The binder covers a patch of an HTH hxlR-type domain-containing protein from Methanomicrobia, where helices, strands and loops present hydrophobic side chains amid basic ones. Every structure and every effect on binding described here comes from computation, not experiment.

Target sequence: MKKNSNGICLCPLEGIITTISKKWAILIISALGHHERLRFHDLMGVLEGISPKTLTDMLKELQKEGLIQREAFAEIPPRVEYYLTEDGKKLCEAVIPLIQWVENRDDIHQKNT

Starting binder, a 63-residue minibinder: SIEERLEKLIERLEESDISEEDKVKLRPAKQLLNALQNGDDDEEIIEDAKEIADDIEEILASQ

Here is the predicted structure of the unmutated complex.
């Protein structure tokens, strides 16, 4: 395990930080944590302003990291849903303090919108 | 094509007297249409365009 000169190890973050630091990654994880299962257009509806291409790219990255899973149902027409894996649920729990910190800041900023 | 189908369904949905709940599909549907018109042929986009088109068609048929 690599360490920097101050004894702090950042190596565990280096692989996944590229994915979870992108604008929409945490929001997608949070949306799926709240709604359990969503279709592609449901995610676009919840995540106002996300482009379909950005959502596609993010879903592929989150799936590659093992944070979400895609399930296709054999219906007519076929239905596809996304949901959190066990690792995705753990990440969702891990970001709750961050969300709470943001909410406390928003109480102040809401007066200035 | 799915692009042409979705475009017509969006127009019909905009002109219909539907609930606010059903109107929430308009924005995602328009975003998918725009992506298709720009040549984005990603499998997820095409597949979801078919799903939302079928949902819109069902909404319109229930009127």
């Amino acid at each position: 395990m690599k360490k920097n000169s101050n004894g702090i190890c950042l190596c565990p973050l280096e692989g996944i930080i590229t994915t979870i630091s992108k604008k929409w990654a945490i929001l997608i994880i949070s949306a799926l944590g709240h709604h359990e299962r969503l279709r592609f257009h449901d995610l676009m509806g919840v995540l106002e302003g996300i482009s379909p291409k950005t959502l596609t790219d993010m879903l592929k990255e989150l799936q590659k990291e093992g944070l979400i899973q895609r399930e296709a149902f054999a219906e007519i027409p076929p239905r596809v849903e996304y949901y959190l894996t066990e690792d995705g649920k753990k990440l969702c729990e891990a970001v709750i303090p961050l969300i709470q910190w943001v909410e406390n800041r928003d109480d102040i900023h809401q007066k200035n919108t | 094509s799915i692009e042409e189908r979705l475009e017509k369904l969006i127009e019909r949905l905009e002109e219909s007297d539907i609930s606010e709940e059903d109107k929430v599909k308009l924005r995602p549907a328009k975003q998918l249409l725009n992506a298709l018109q720009n040549g984005d042929d990603d499998e997820e986009i095409i597949e979801d365009a078919k799903e939302i088109a079928d949902d819109i068609e069902e909404i319109l048929a229930s009127q």

Each mutant is made from, and compared with, the best design so far, called the template. Substitutions are always in the binder, and the partners they contact belong to the target.

## Mutant 1: positions 31, 48 and 51

This mutant has methionine in place of Gln31, glycine in place of Asp48 and serine in place of Glu51. The original residues hydrogen-bond, respectively, to the target's Ile50 backbone, His41 and Val80 backbone. The mutant's predicted association with the target is favored over the starting design's, and it becomes the template.

Met31 lies against target Met44, Ser51 and Pro52, while Gly48 only grazes Phe40 and His41. Binder Ser51 hydrogen-bonds to Arg39 and His41, and binder Asp55 also reaches His41. Added hydrophobic contact and rearranged hydrogen bonds may both help, but their contributions cannot be separated.

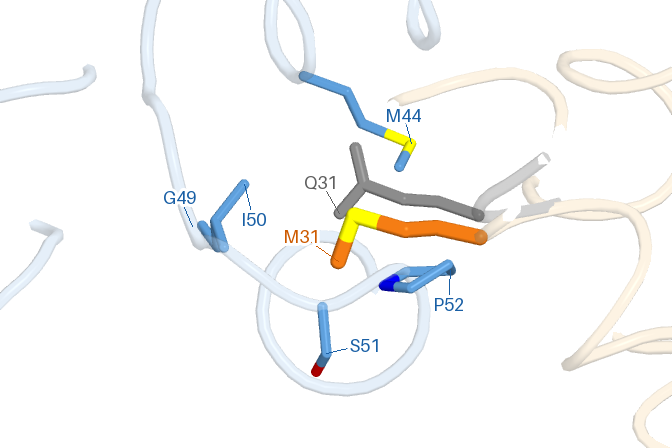
Methionine in place of Gln31 near target Met44, Ile50 and Pro52, with the old side chain gray, the new one orange and target residues blue. In every panel, a dashed line is a polar contact in that particular model; the text goes by what most predictions agree on, which may be fewer bonds.

## Mutant 2: positions 42, 44 and 52

Histidine goes in place of Asp42, aspartate in place of Glu44 and lysine in place of Ile52. Asp42 pairs with target Lys60, Glu44 touches Phe40, Arg70 and Tyr82, and Ile52 rests on His41. With these substitutions, the binder may well bind far less avidly, according to the prediction. No reliable complex emerges, so the cause is unresolved.

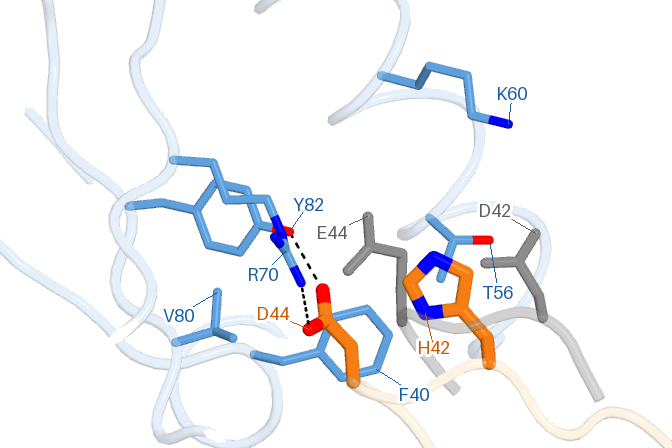
Aspartate in place of Glu44 and histidine in place of Asp42, with target Phe40, Lys60, Arg70 and Tyr82.

## Mutant 3: position 45

Asparagine is put in place of Ile45, which contacts target Pro52 from the third helix. Benchmarked against the template, this mutant ranks far lower for predicted binding. Its placement is uncertain, but a polar amide is probably a poor partner for the nonpolar proline ring.

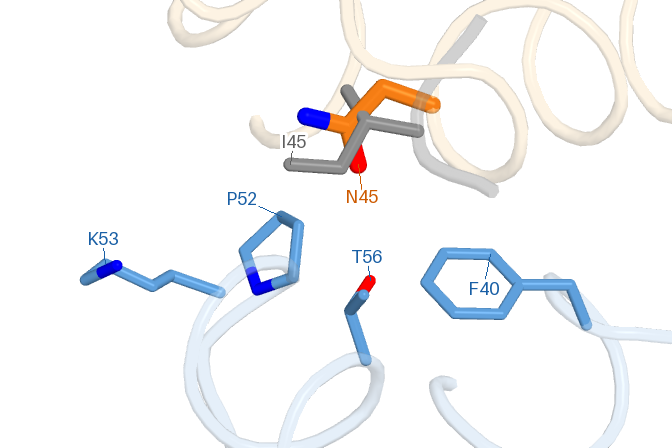
Asparagine in place of Ile45, with target Phe40, Pro52 and Thr56.

## Mutant 4: position 52

Here the only substitution is lysine in place of Ile52, the residue resting on target His41. The modelled bond with the target is much weaker than the template's, and no dependable arrangement is found. A positive charge near His41 and Arg39 may be unwelcome, and this substitution could alone account for mutant 2.

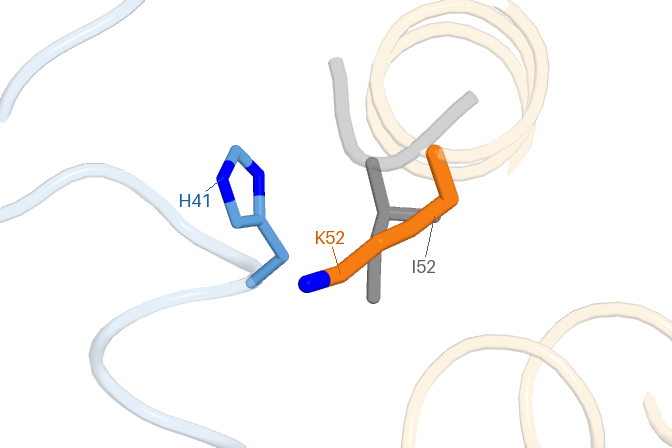
Lysine in place of Ile52, beside target His41.

## Mutant 5: position 40

Glutamate stands in place of Asp40, a loop residue with no steady partner. Binding is expected to strengthen, and the mutant becomes the template. Glu40 just brushes target Lys53, while salt bridges from binder Asp42 to Lys60 and Glu44 to Arg70 disappear. These contacts do not explain the gain.

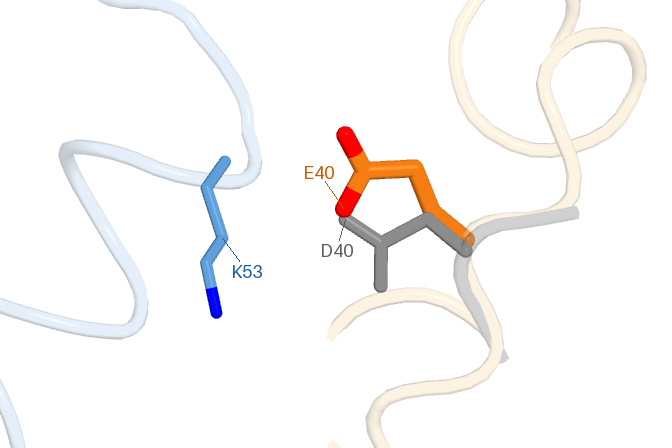
Glutamate in place of Asp40, near target Lys53.

## Mutant 6: position 2

The first helix receives leucine in place of Ile2, which makes no lasting target contact. Predicted association is about on par with the template, which is retained. Leucine likewise stays clear of the interface.

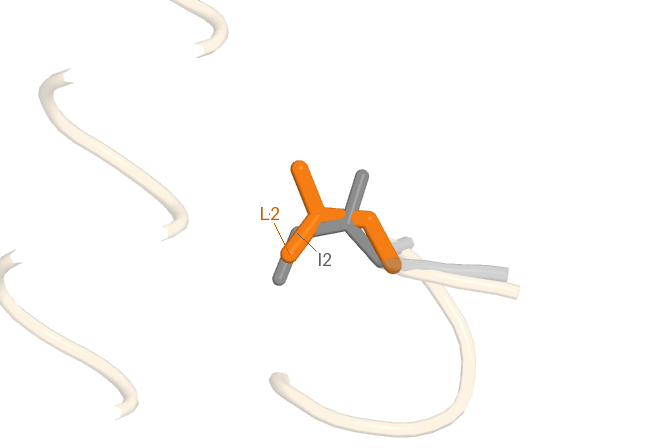
Leucine in place of Ile2, with no target residue close enough to draw.

## Mutant 7: positions 32, 51 and 54

Tyrosine goes in place of Leu32, leucine in place of Ser51 and phenylalanine in place of Asp54. Leu32 sits against target Phe40, Met44 and Pro52, the serine hydrogen-bonds to Arg39 and His41, and Asp54 grazes Pro77. The prediction is that this binder may well bind much less avidly.

Tyr32 gains a hydrogen bond to His41 but leaves Met44, Leu51 touches His41 without hydrogen bonding, and Phe54 finds no stable partner. Extra bulk and the lost serine hydroxyl are both plausible causes.

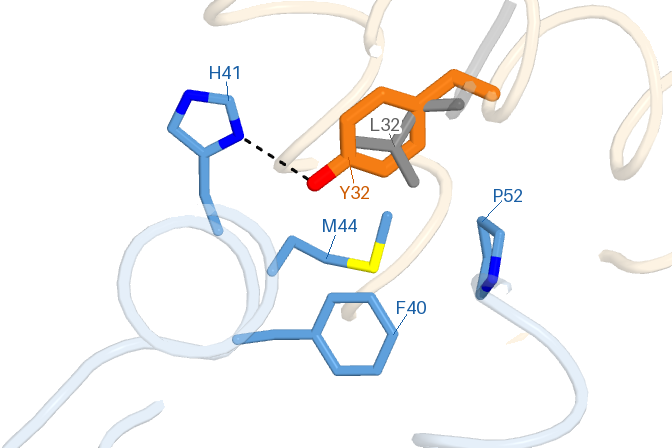
Tyrosine in place of Leu32, with target Phe40, His41, Met44 and Pro52.

## Mutant 8: position 42

Glutamate is introduced in place of Asp42, which now pairs with target Lys53 and touches Thr56. The mutant ranks about equally for computed binding, so the template stands. Glu42 keeps Thr56 but loses the salt bridge, suggesting that this pairing matters little.

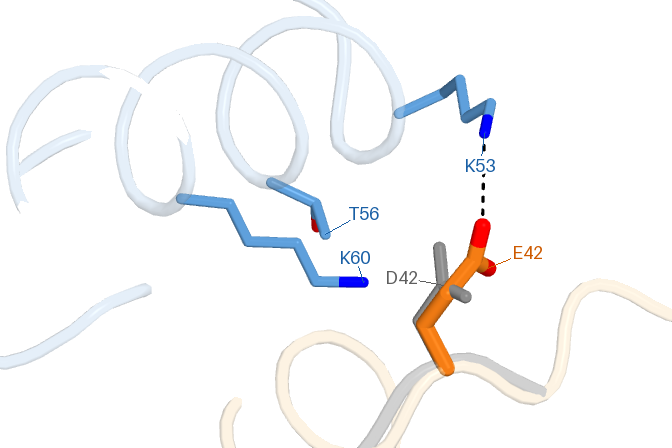
Glutamate in place of Asp42, with target Lys53, Thr56 and Lys60.

## Mutant 9: position 8

This mutant carries arginine in place of Lys8, a first-helix residue without a regular target partner. Its modelled bond is about as strong as the template's, and it is not adopted. Arginine preserves the charge and also stays off the target.

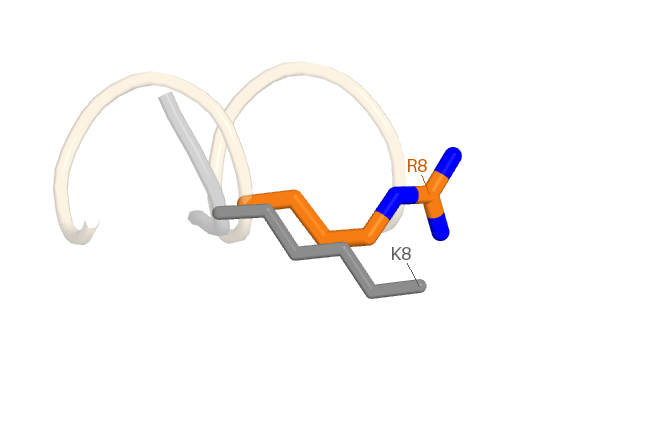
Arginine in place of Lys8, too far from the target for any of its residues to appear.

## Mutant 10: position 32

Proline takes the place of Leu32, which meets target Phe40, Met44 and Pro52. Binding should weaken greatly by this prediction, and no trustworthy complex is obtained. Proline lacks both leucine's reach and a backbone amide hydrogen, so it probably spoils the packing and distorts the second helix.

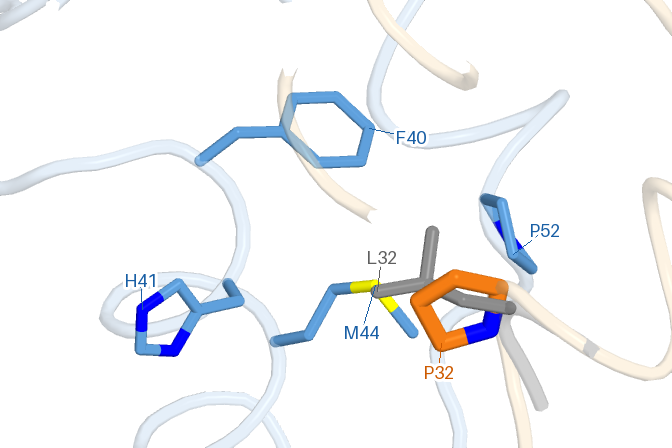
Proline in place of Leu32, laid onto the earlier design's pose beside target Phe40, Met44 and Pro52.

## Mutant 11: positions 43, 44 and 45

The third helix receives phenylalanine in place of Glu43, threonine in place of Glu44 and tyrosine in place of Ile45. Glu43 pairs with target Arg70, Glu44 touches Phe40 and Thr56, and Ile45 meets Pro52. Computed association is strongly disfavored relative to the template.

Phe43 gives up the salt bridge, and Thr44 keeps only Phe40. Tyr45 touches Phe40, Pro52 and the Lys53 backbone, but binder Ala35 leaves Pro52. Lost acidic groups or crowding could be responsible.

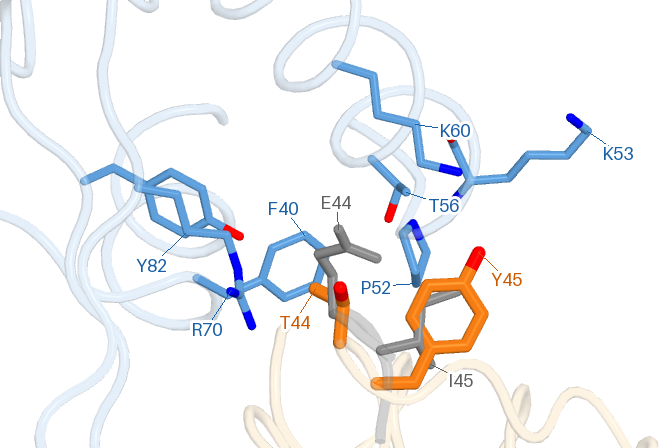
Tyrosine in place of Ile45 and threonine in place of Glu44, with target Phe40, Pro52, Lys53 and Thr56.

## Mutant 12: position 51

Glutamine is tried in place of Ser51, which hydrogen-bonds to target Arg39 and His41. The modelled binder may well bind less avidly. Gln51 merely skims those residues and Pro78 to Val80, suggesting that the short serine positions its polar group better.

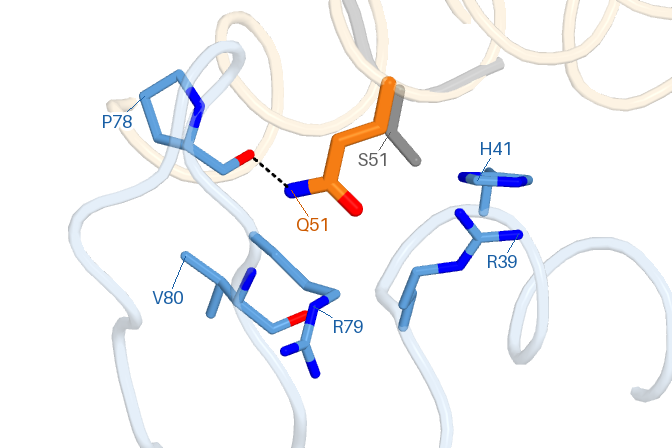
Glutamine in place of Ser51, with target Arg39, His41, Pro78 and Val80.

## Mutant 13: position 40

Isoleucine goes in place of Glu40, which lightly touches target Lys53. Predicted binding ranks about level with the template, which is kept. Ile40 makes the same faint contact, so the gain in mutant 5 is unlikely to depend on glutamate's charge.

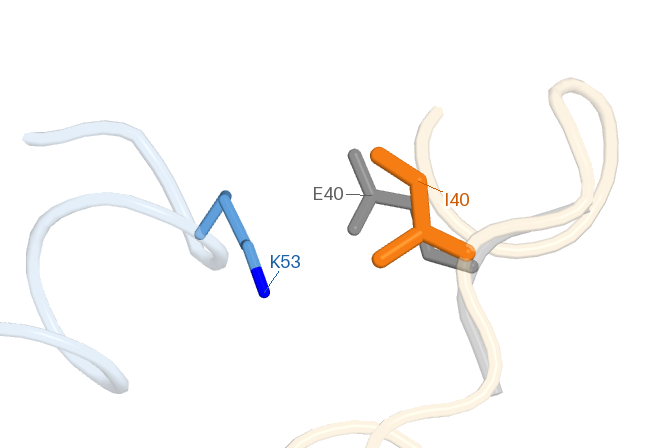
Isoleucine in place of Glu40, near target Lys53.

## Mutant 14: position 32

Phenylalanine is put in place of Leu32, the partner of target Phe40, Met44 and Pro52. The predicted bond is far weaker than in the template. Phe32 keeps all these contacts and adds His41, so lost contact is not the explanation. Together with the tyrosine and proline mutants, this suggests a site that requires leucine's particular size and shape.

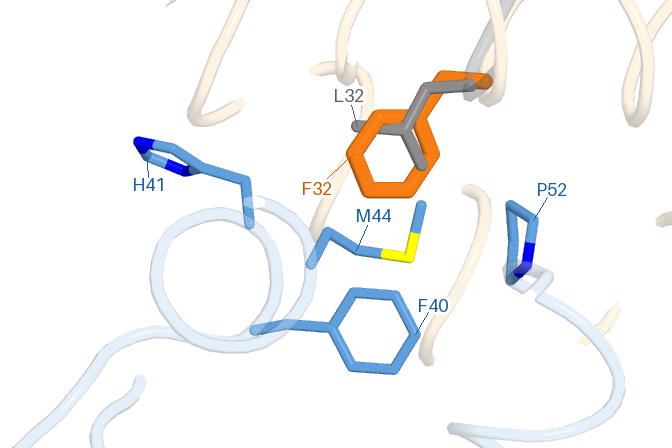
Phenylalanine in place of Leu32, with target Phe40, His41, Met44 and Pro52.

## Mutant 15: positions 27, 31 and 55

This mutant has phenylalanine in place of Arg27, isoleucine in place of Met31 and tyrosine in place of Asp55. Arg27 hydrogen-bonds to the backbone of target Met44 and Gly45, Met31 lies on Met44 and Pro52, and Asp55 engages Arg39 and His41. Binding is expected to weaken sharply. The binder has no convincing placement; lost polar contacts may contribute, but no substitution can be singled out.

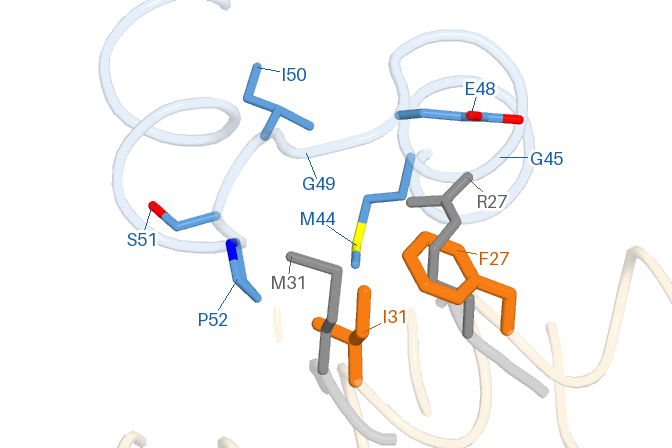
Isoleucine in place of Met31 and phenylalanine in place of Arg27, with target Met44, Gly45 and Pro52.

## Mutant 16: position 54

Asparagine stands in place of Asp54, which scarcely reaches target Pro77. Predicted association is favored over the template, and this mutant succeeds it. Asn54 touches Pro77 just as lightly, so the contacts leave the gain unexplained. Removing a charge from the binder's acidic third helix might ease internal repulsion.

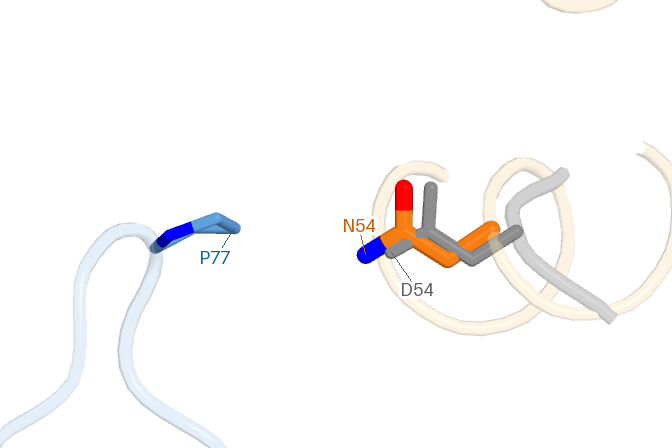
Asparagine in place of Asp54, near target Pro77.

## Mutant 17: positions 42, 49 and 62

Glutamate goes in place of Asp42, serine in place of Ala49 and alanine in place of Ser62. Only Asp42 has steady partners, target Lys53 and Thr56. The computed binder may well bind much as before, and the template stays. Glu42 retains Thr56 and trades Lys53 for Lys60, apparently an even exchange, while the other positions remain uninvolved.

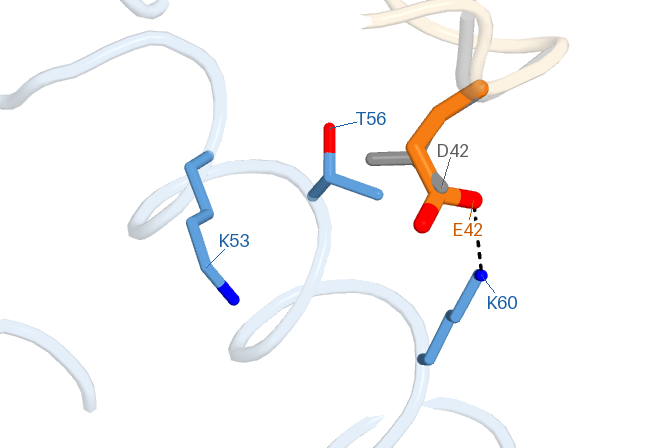
Glutamate in place of Asp42, among target Lys53, Thr56 and Lys60.

## Mutant 18: positions 31, 42 and 51

Glutamine goes in place of Met31, glutamate in place of Asp42 and glutamine in place of Ser51. The methionine touches target Met44 and Pro52, the aspartate Lys53 and Thr56, and the serine His41. Against the template, this mutant ranks lower for predicted binding.

Gln31 adds a hydrogen bond to the Ile50 backbone, Glu42 keeps the same partners, and Gln51 trades His41 for the Pro78 backbone. Mutant 12 suggests that Gln51 could suffice for the loss, leaving the value of Met31 unsettled.

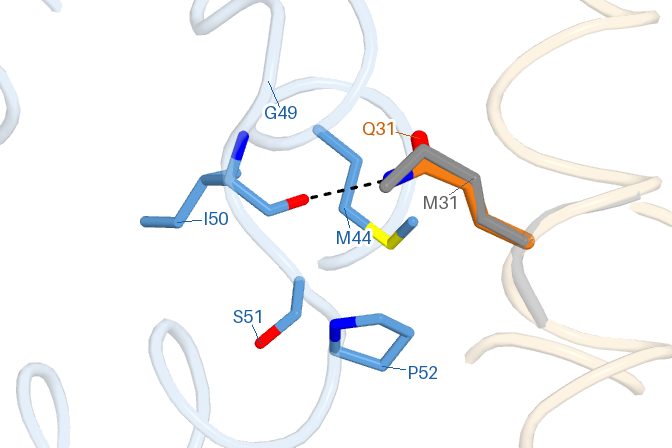
Glutamine in place of Met31, with target Met44, Ile50 and Pro52.

## The resulting design

Mutant 16 is the best overall, carrying Met31, Glu40, Gly48, Ser51 and Asn54. Its interface is confidently modelled, and its predicted binding is far better than the starting design's.

Final binder: SIEERLEKLIERLEESDISEEDKVKLRPAKMLLNALQNGEDDEEIIEGAKSIANDIEEILASQ

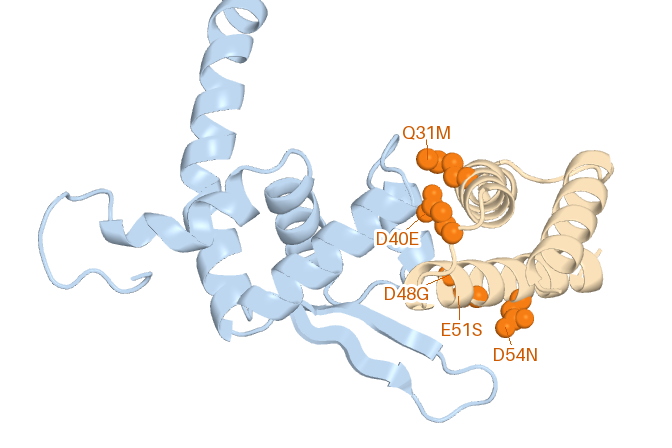
The final complex, with the target pale blue, the binder pale orange and side chains that differ from the start as orange spheres.

The predictions favor aliphatic side chains over target Phe40, Met44, Pro52 and His41, chiefly binder Leu32, Ile45 and Ile52, with Met31 alongside. They also favor a small hydroxyl at binder position 51, hydrogen-bonding to His41, and asparagine over aspartate at 54. Binder Glu43 and Asp55 complement target Arg70 and Arg39, although neither is tested alone. Position 42 accepts either acid, and position 40 does better with glutamate or isoleucine than with aspartate. The substitutions to avoid, by these predictions, are aromatics or proline at 32, a polar amide at 45, a positive charge at 52 and longer side chains at 51.